The surface that this binder covers is a stretch of helices, with adjoining loops and a short strand, where arginines and other polar side chains lie beside hydrophobic ones. It belongs to an HTH merR-type domain-containing protein from Actinomycetes, and the sequence shown may be just one domain of that protein.

Target sequence: MEDEDGVYAISVAAEMVAMQVQNLRVYERRGLLAPDRTPGGTRRYSRADIRRLVRIRELLADGLNLAGIERVLQLEAENDRLRAENRHLRRR

Starting minibinder, 93 residues: SMEITITFASEDLKDKGLDFIKNNPEIEEEVKELFFRYVKGKIITVIVEGAEDIEEEGVDKVLDVIADMILYLDDTLGRSVLGDINVEYEVIN

Backbone model:
């Protein structure tokens, strides 16, 4: 099972992270999350999506609004990329 | 039918949300009307006739408007409003 494969329905995902279903829709509409869709249009959340939702919950608890969360998530992704690049260069 | 209940922490927040909906040219007038039909205090009730599934197009449109409203308020107030707006839905007969 790939971490990015959508397996959880929206209600299950919301329960796993202790959030309201509508909040998951808000995050998606803001572009913080992009769950898979079935051919019928039903949302399916992956394990990676759940980890993303947990991170969003943490940032909300820190007092950030959605714009701030978006910026932090972007910076964290870039930091991860740079760290991976540094590890590769150091293995030389 | 699907009953969607939006409960705001205050009437002021509800009024700001309704102002966003009223003034948004991208929202279909038929959909806007649904938000103004049943308003009482800090509660808005939206009825989507004939809907029995949250993923149905008519319900999806309403939930998208609510999401856009929340995003607008979050951005405008500079703080998360997710804890101040509760959205519940229930199939009714």
């Amino acid at each position: 099972m790939e971490d990015e494969d959508g397996v959880y329905a929206i209600s299950v995902a919301a329960e796993m992270v202790a959030m309201q279903v509508q909040n998951l829709r808000v995050y998606e509409r803001r572009g913080l999350l992009a769950p898979d869709r079935t051919p019928g249009g039903t949302r399916r959340y992956s394990r990676a999506d759940i980890r993303r939702l947990v991170r969003i919950r943490e940032l909300l608890a820190d007092g950030l609004n959605l714009a701030g969360i978006e910026r932090v998530l972007q910076l964290e992704a870039e930091n991860d990329r740079l760290r991976a690049e540094n590890r590769h260069l150091r293995r030389r | 039918s699907m009953e969607i209940t939006i409960t705001f922490a205050s009437e002021d927040l509800k009024d700001k949300g309704l102002d966003f909906i009223k003034n948004n040219p991208e929202i279909e007038e038929e959909v806007k009307e649904l938000f103004f039909r049943y308003v009482k205090g800090k509660i808005i009730t939206v009825i989507v006739e004939g809907a029995e599934d949250i993923e149905e197009e008519g319900v999806d449109k309403v939930l998208d408007v609510i999401a856009d409203m929340i995003l607008y308020l979050d951005d405008t107030l500079g703080r998360s409003v997710l804890g101040d707006i509760n959205v519940e839905y229930e199939v009714i007969n």

The binder lays its third helix across the target's Q22, R25, V26, R29 and R30 and reaches as far as the target's N65 and L66. Its loops and fourth strand meet the surrounding surface. All structures and outcomes here are computed, and only experiments could confirm them. Each candidate makes one or more swaps in the baseline, meaning the best design so far.

In the starting helix, L63 rests against the target's Q22 and R25, with a backbone hydrogen bond to Q22, while the binder's A67 touches target V26. Is predicted binding lower or higher after L63→A and A67→S? Higher, and this candidate becomes the baseline. A63 keeps only the backbone bond, while S67 hydrogen-bonds to Q22 and touches V26 and R29. The binder's Y89 trades its contact with target V21 for a hydrogen bond to Q22, and its E55 gains one to the backbone of target R43. Better pairing of the Q22 amide may explain the gain, though neither swap can be credited alone.

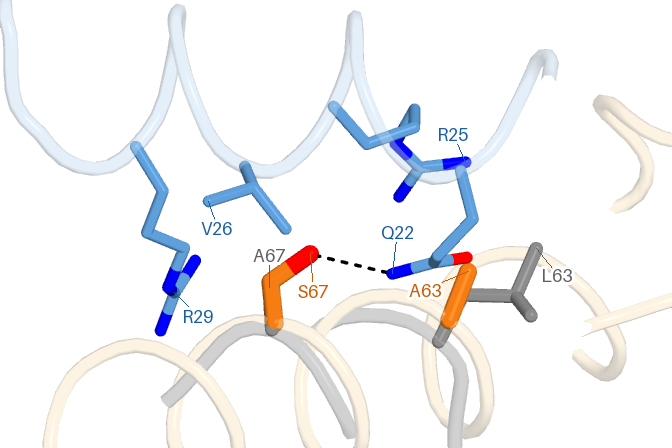
L63→A and A67→S near target Q22, R25, V26 and R29, with old side chains in gray, new ones in orange and target residues in blue. Here and below, any dashes link polar atoms that lie close in one sampled model; the discussion ignores those that don't recur across predictions.

The binder's loop residue I54 touches target V21, and its helical D64 forms salt bridges with target R25 and R29. True or false: a candidate with I54→L and D64→L would outperform the baseline in predicted binding? False, the two would tie, so the baseline stays. L54 leaves V21 and makes a backbone hydrogen bond to R25, while L64 lies against R29 without the salt bridges. The new contacts may offset the lost ones.

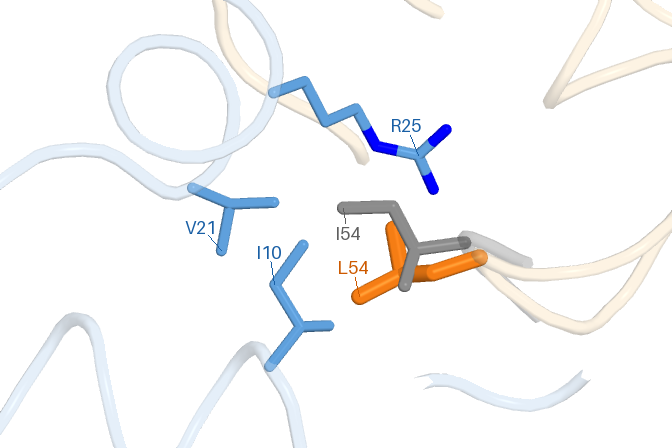
I54→L with target I10, V21 and R25.

D64→W puts a large aromatic ring in place of that same partner of target R25 and R29. True or false: relative to the baseline, this swap would favor binding? False; predicted binding is about the same, and the swap is set aside. W64 lies against both arginines. Arginine offers a flat end and a hydrocarbon stem as well as a charge, so packing can plausibly stand in for salt bridges here.

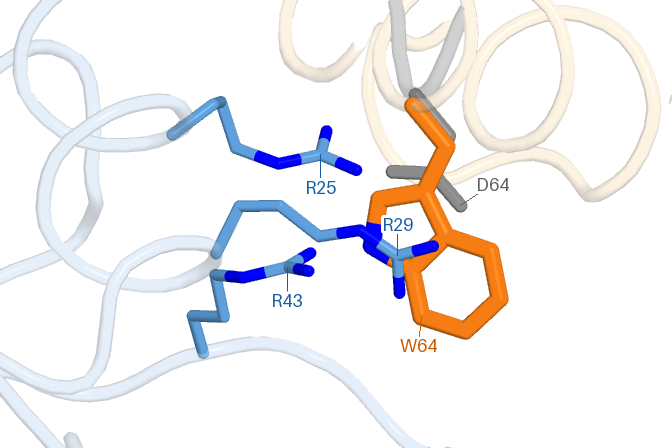
D64→W with target R25, R29 and R43.

The binder's S67 hydrogen-bonds to target Q22 and sits against V26 and R29. Is modelled binding lower or higher after S67→Y? Much lower, so serine stays. The candidate cannot be placed on the target with confidence, which leaves no contacts to interpret. Since alanine and serine both fit at this central spot, the likely problem is that a tyrosine ring has no room.

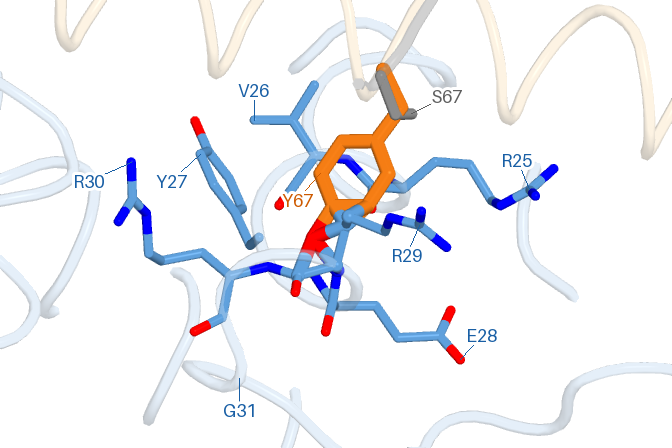
S67→Y with the target stretch from R25 to G31.

From a binder loop, E55 touches target T42 and holds R43 through a salt bridge and a hydrogen bond to its backbone. On the helix, D68 pairs with target R29. True or false: the candidate carrying E55→Q and D68→E would beat the baseline? False, it is predicted to underperform and is dropped. Q55 has no lasting contact with the target. E68 keeps its salt bridge, but the binder's D64 and S67 no longer rest against R29. Either swap could be responsible.

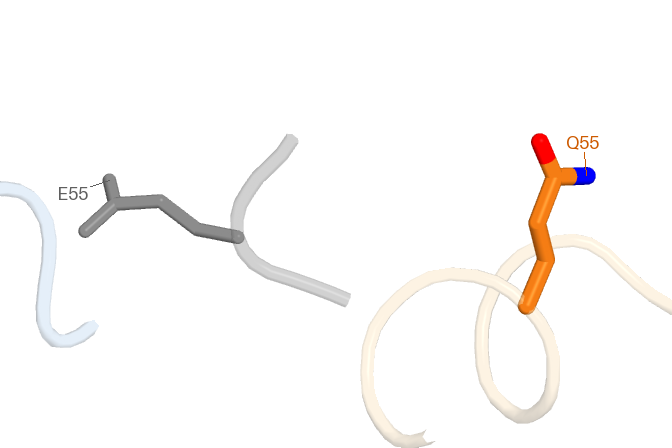
E55→Q, with the old binder laid onto the new pose and no target residue near enough to draw.

The binder's I54 touches target V21, while V87, on the fourth strand, touches target Q22 and makes a backbone hydrogen bond to Q20. True or false: I54→W with V87→Y would favor binding over the baseline? False; computed binding hardly changes, and neither swap is kept. Both rings preserve the old contacts, and Y87 also leans on Q20. However, E55 loses its bond to the target's R43 backbone and Y89 its bond to Q22. These edge positions seem to accept bulk without profiting from it.

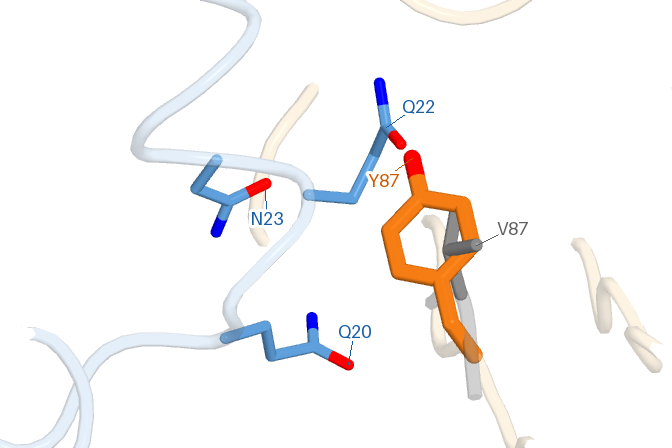
V87→Y with target Q20, Q22 and N23.

Farther along the binder's helix, D75 forms a salt bridge with target R30. Is predicted binding lower or higher after D75→Q? Neither; it is essentially the same, and the baseline stands. Q75 finds no regular partner, and the binder's D74 loses its hydrogen bond to the backbone of target L66. The R30 bridge appears to contribute little, as is common when water competes for both charges.

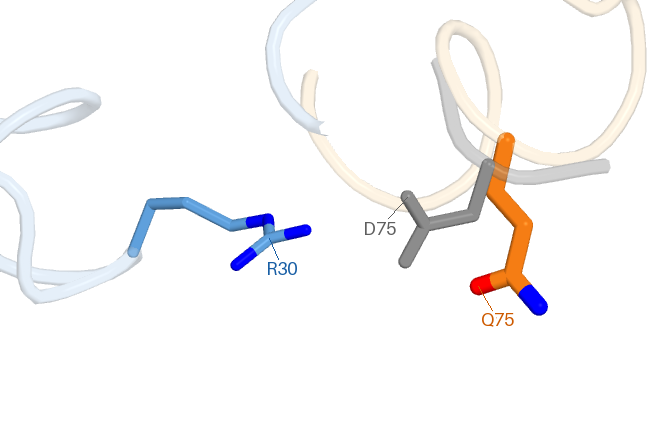
D75→Q with target R30.

The binder's D60, early in the same helix, forms salt bridges with target R25 and R43 and a backbone hydrogen bond to R25. True or false: the D60→N candidate would outperform the baseline? False, the two are predicted to tie, so aspartate remains. N60 gives up the salt bridges but hydrogen-bonds to R25, which suggests that a neutral polar group of similar shape is enough here.

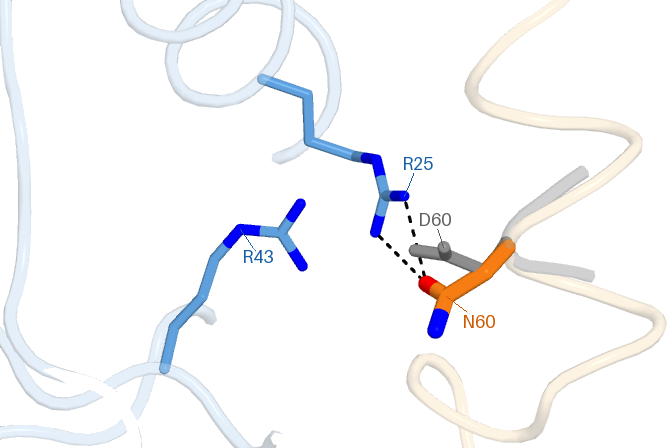
D60→N with target R25 and R43.

Together, the binder's D60 and D64 pair with the target's R25, R29 and R43. True or false: relative to the baseline, D60→K with D64→H would favor binding? False; the pair is predicted to disfavor it strongly and is discarded. H64 still touches R29 and hydrogen-bonds to it, but K60 brings a positive charge close to target R37, and neither position retains a salt bridge. Repulsion on top of lost attraction is a likely cause, although the swaps are not tested separately.

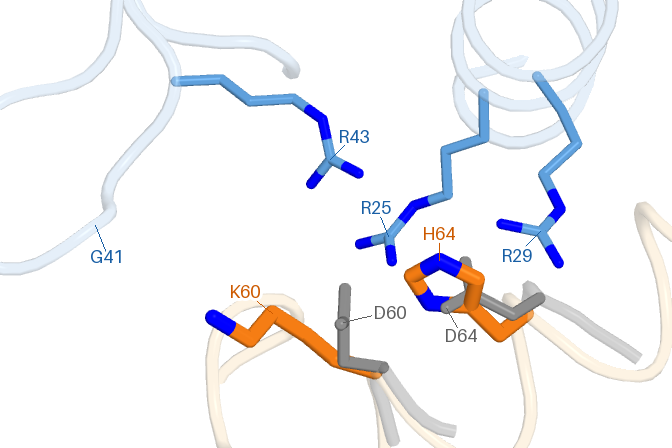
D60→K and D64→H with target R25, R29, G41 and R43.

The binder's L71 lies against target V26, R29 and R30. Its D74 touches target N65 and L66 and hydrogen-bonds to the L66 backbone. Is computed binding lower or higher after L71→H and D74→G? Far lower, and the baseline is unchanged. No reliable bound arrangement emerges, so any explanation is tentative. Histidine puts a polar ring at a hydrophobic contact, while glycine removes a side chain and tends to loosen a helix.

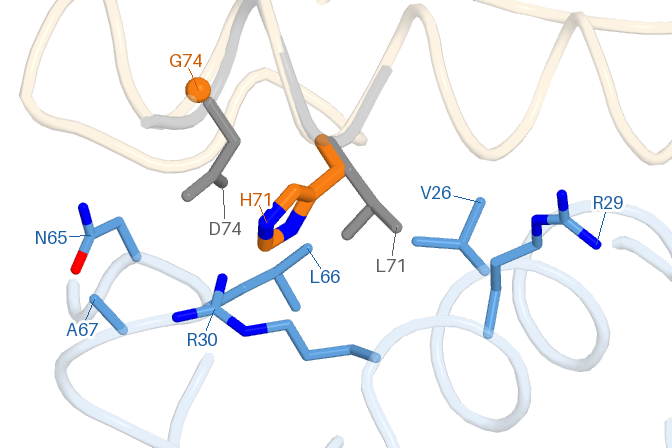
L71→H and D74→G laid onto the earlier design's pose, with target V26, R29, R30, N65, L66 and A67.

The binder's I66 rests on target Q22, and its D60 engages target R25 and R43. True or false: a candidate with D60→A and I66→T would bind better than the baseline? False, it is expected to bind less well and is not kept. T66 still meets Q22, but A60 only grazes R25. Given that asparagine is tolerated, the cost may lie in having no polar partner for R25 at position 60, though threonine's poorer fit to helices could also matter.

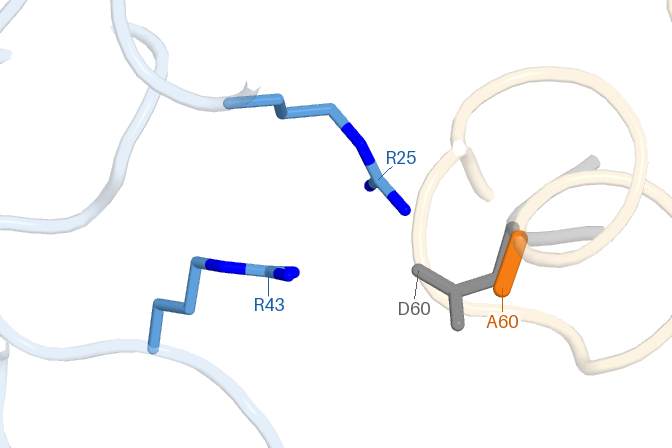
D60→A with target R25 and R43.

The binder's D68 lies against target R29 and forms a salt bridge with it. True or false: D68→E on its own would favor binding relative to the baseline? False; it disfavors predicted binding, so D68 stays. E68 keeps the same contacts, yet the binder's D64 and S67 again lose their packing against R29. The longer side chain may hold the arginine where its other partners fit less well. This swap could also account for the earlier loss alongside E55→Q, leaving the value of E55 uncertain.

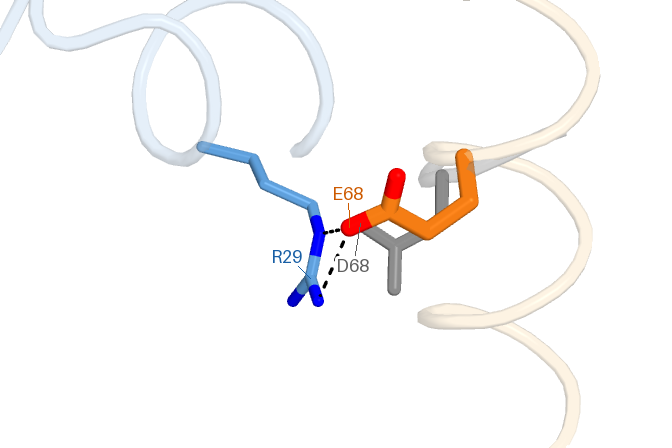
D68→E with target R29.

L71→F enlarges the binder side chain that meets target V26, R29 and R30. Is modelled binding lower or higher afterward? Neither; it is about level, and the swap is not adopted. F71 keeps R30 and reaches target L66 but leaves V26 and R29, and the binder's D75 loses its bridge to R30. The ring appears to exchange one patch of contact for another of similar worth.

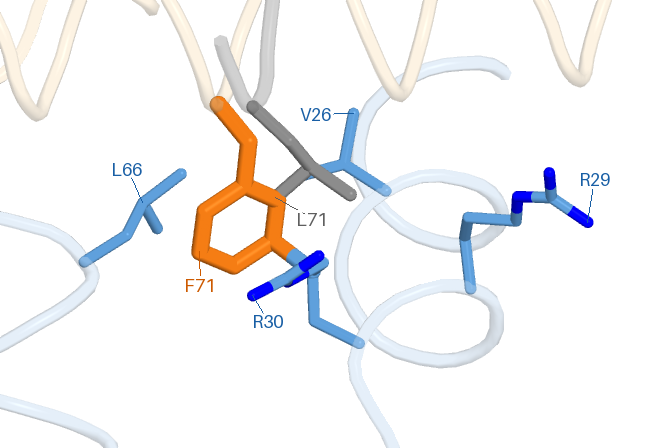
L71→F with target V26, R29, R30 and L66.

D74→E lengthens the binder's acid that touches target N65 and L66 and bonds to the L66 backbone. True or false: this candidate would outperform the baseline? False, the prediction is a tie, and aspartate is retained. E74 keeps only the packing against L66, and the bridge from binder D75 to target R30 disappears. The contacts do not explain why these losses cost so little.

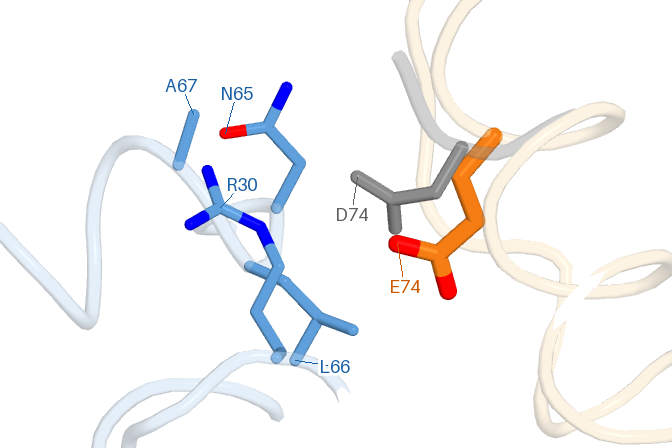
D74→E with target R30, N65, L66 and A67.

From a binder loop, L82 reaches a hydrophobic patch formed by the target's Y27, L60 and L66. True or false: relative to the baseline, L82→M would favor binding? True, predicted binding improves, and this candidate is the new baseline. M82 keeps those contacts and adds target N23 and V26. Methionine is longer and more flexible than leucine, which probably lets it follow more of the surface.

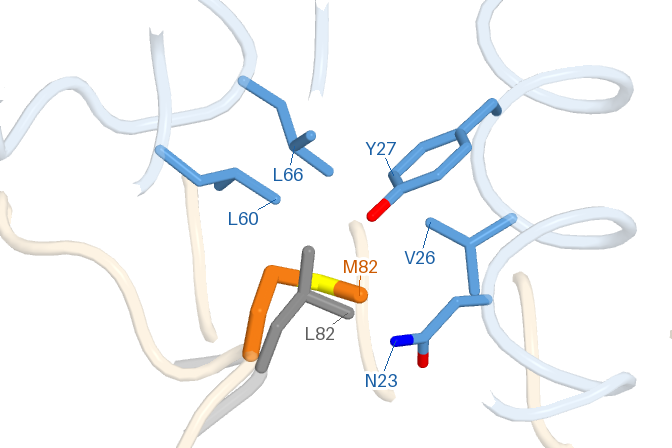
L82→M with target N23, V26, Y27, L60 and L66.

With M82 in place, the binder's L71 still meets target V26, R29 and R30. Is predicted binding lower or higher after L71→I? Higher, and the swap joins the baseline. I71 touches R29 and R30 but no longer V26, while the binder's D74 gains a hydrogen bond to target N65. Isoleucine branches closer to the backbone, and that change of shape may let the next turn of the helix settle against N65.

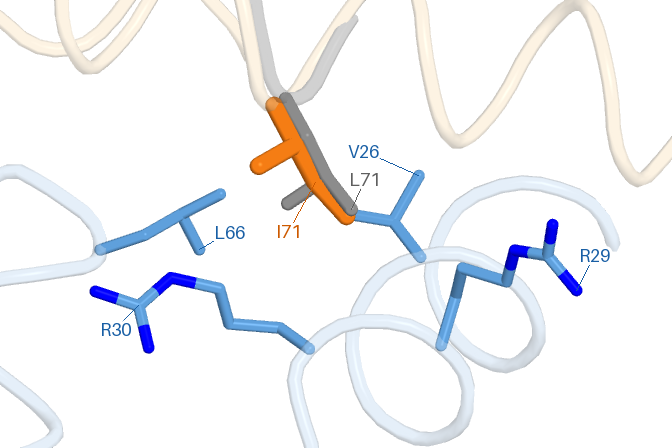
L71→I with target V26, R29, R30 and L66.

The binder's D74 now hydrogen-bonds to target N65 and to the backbone of L66, and lies against both residues. True or false: the D74→N candidate would outperform the baseline? False, it is predicted to underperform, so D74 stays. N74 holds on to L66 but loses N65, and contacts regained by the binder's I71, D75 and M82 do not make up the difference. Since glutamate is tolerated in an earlier baseline, the negative charge may matter here as well as the hydrogen bonds.

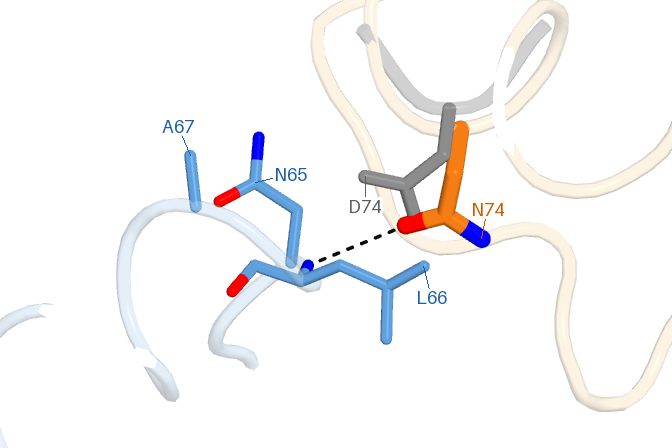
D74→N with target N65, L66 and A67.

The best design overall carries L63→A, A67→S, L71→I and L82→M. Its predicted binding is far better than that of the start, and its interface is modelled with confidence.

Final sequence: SMEITITFASEDLKDKGLDFIKNNPEIEEEVKELFFRYVKGKIITVIVEGAEDIEEEGVDKVADVISDMIIYLDDTLGRSVMGDINVEYEVIN

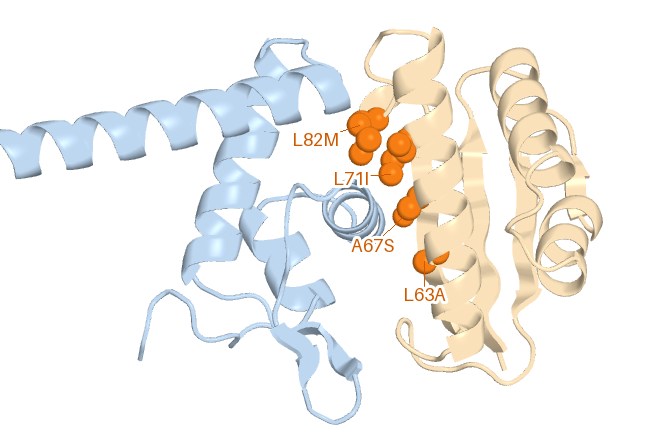
The whole final complex, with the target in pale blue, the binder in pale orange and side chains that differ from the start as orange spheres.

Against this target, the predictions favor a helix with small side chains at binder positions 63 and 67, where alanine and serine together suit the target's Q22. They favor hydrophobic side chains of particular shapes nearby: isoleucine at 71 against target R29 and R30, and methionine at 82 across target V26, Y27 and L60. Aspartate is preferred to glutamate at binder position 68, facing target R29, and an acid is preferred at 74, beside target N65 and L66. Binder position 60 does equally well with aspartate or asparagine as a partner for target R25, while 54, 64, 75 and 87 appear more forgiving.

The predictions argue against a bulky ring at binder position 67, a longer acid at 68 and a neutral amide at 74. Less certainly, because the evidence comes from paired swaps, they also argue against lysine or alanine at 60, among the target's arginines, and against combining histidine at 71 with glycine at 74.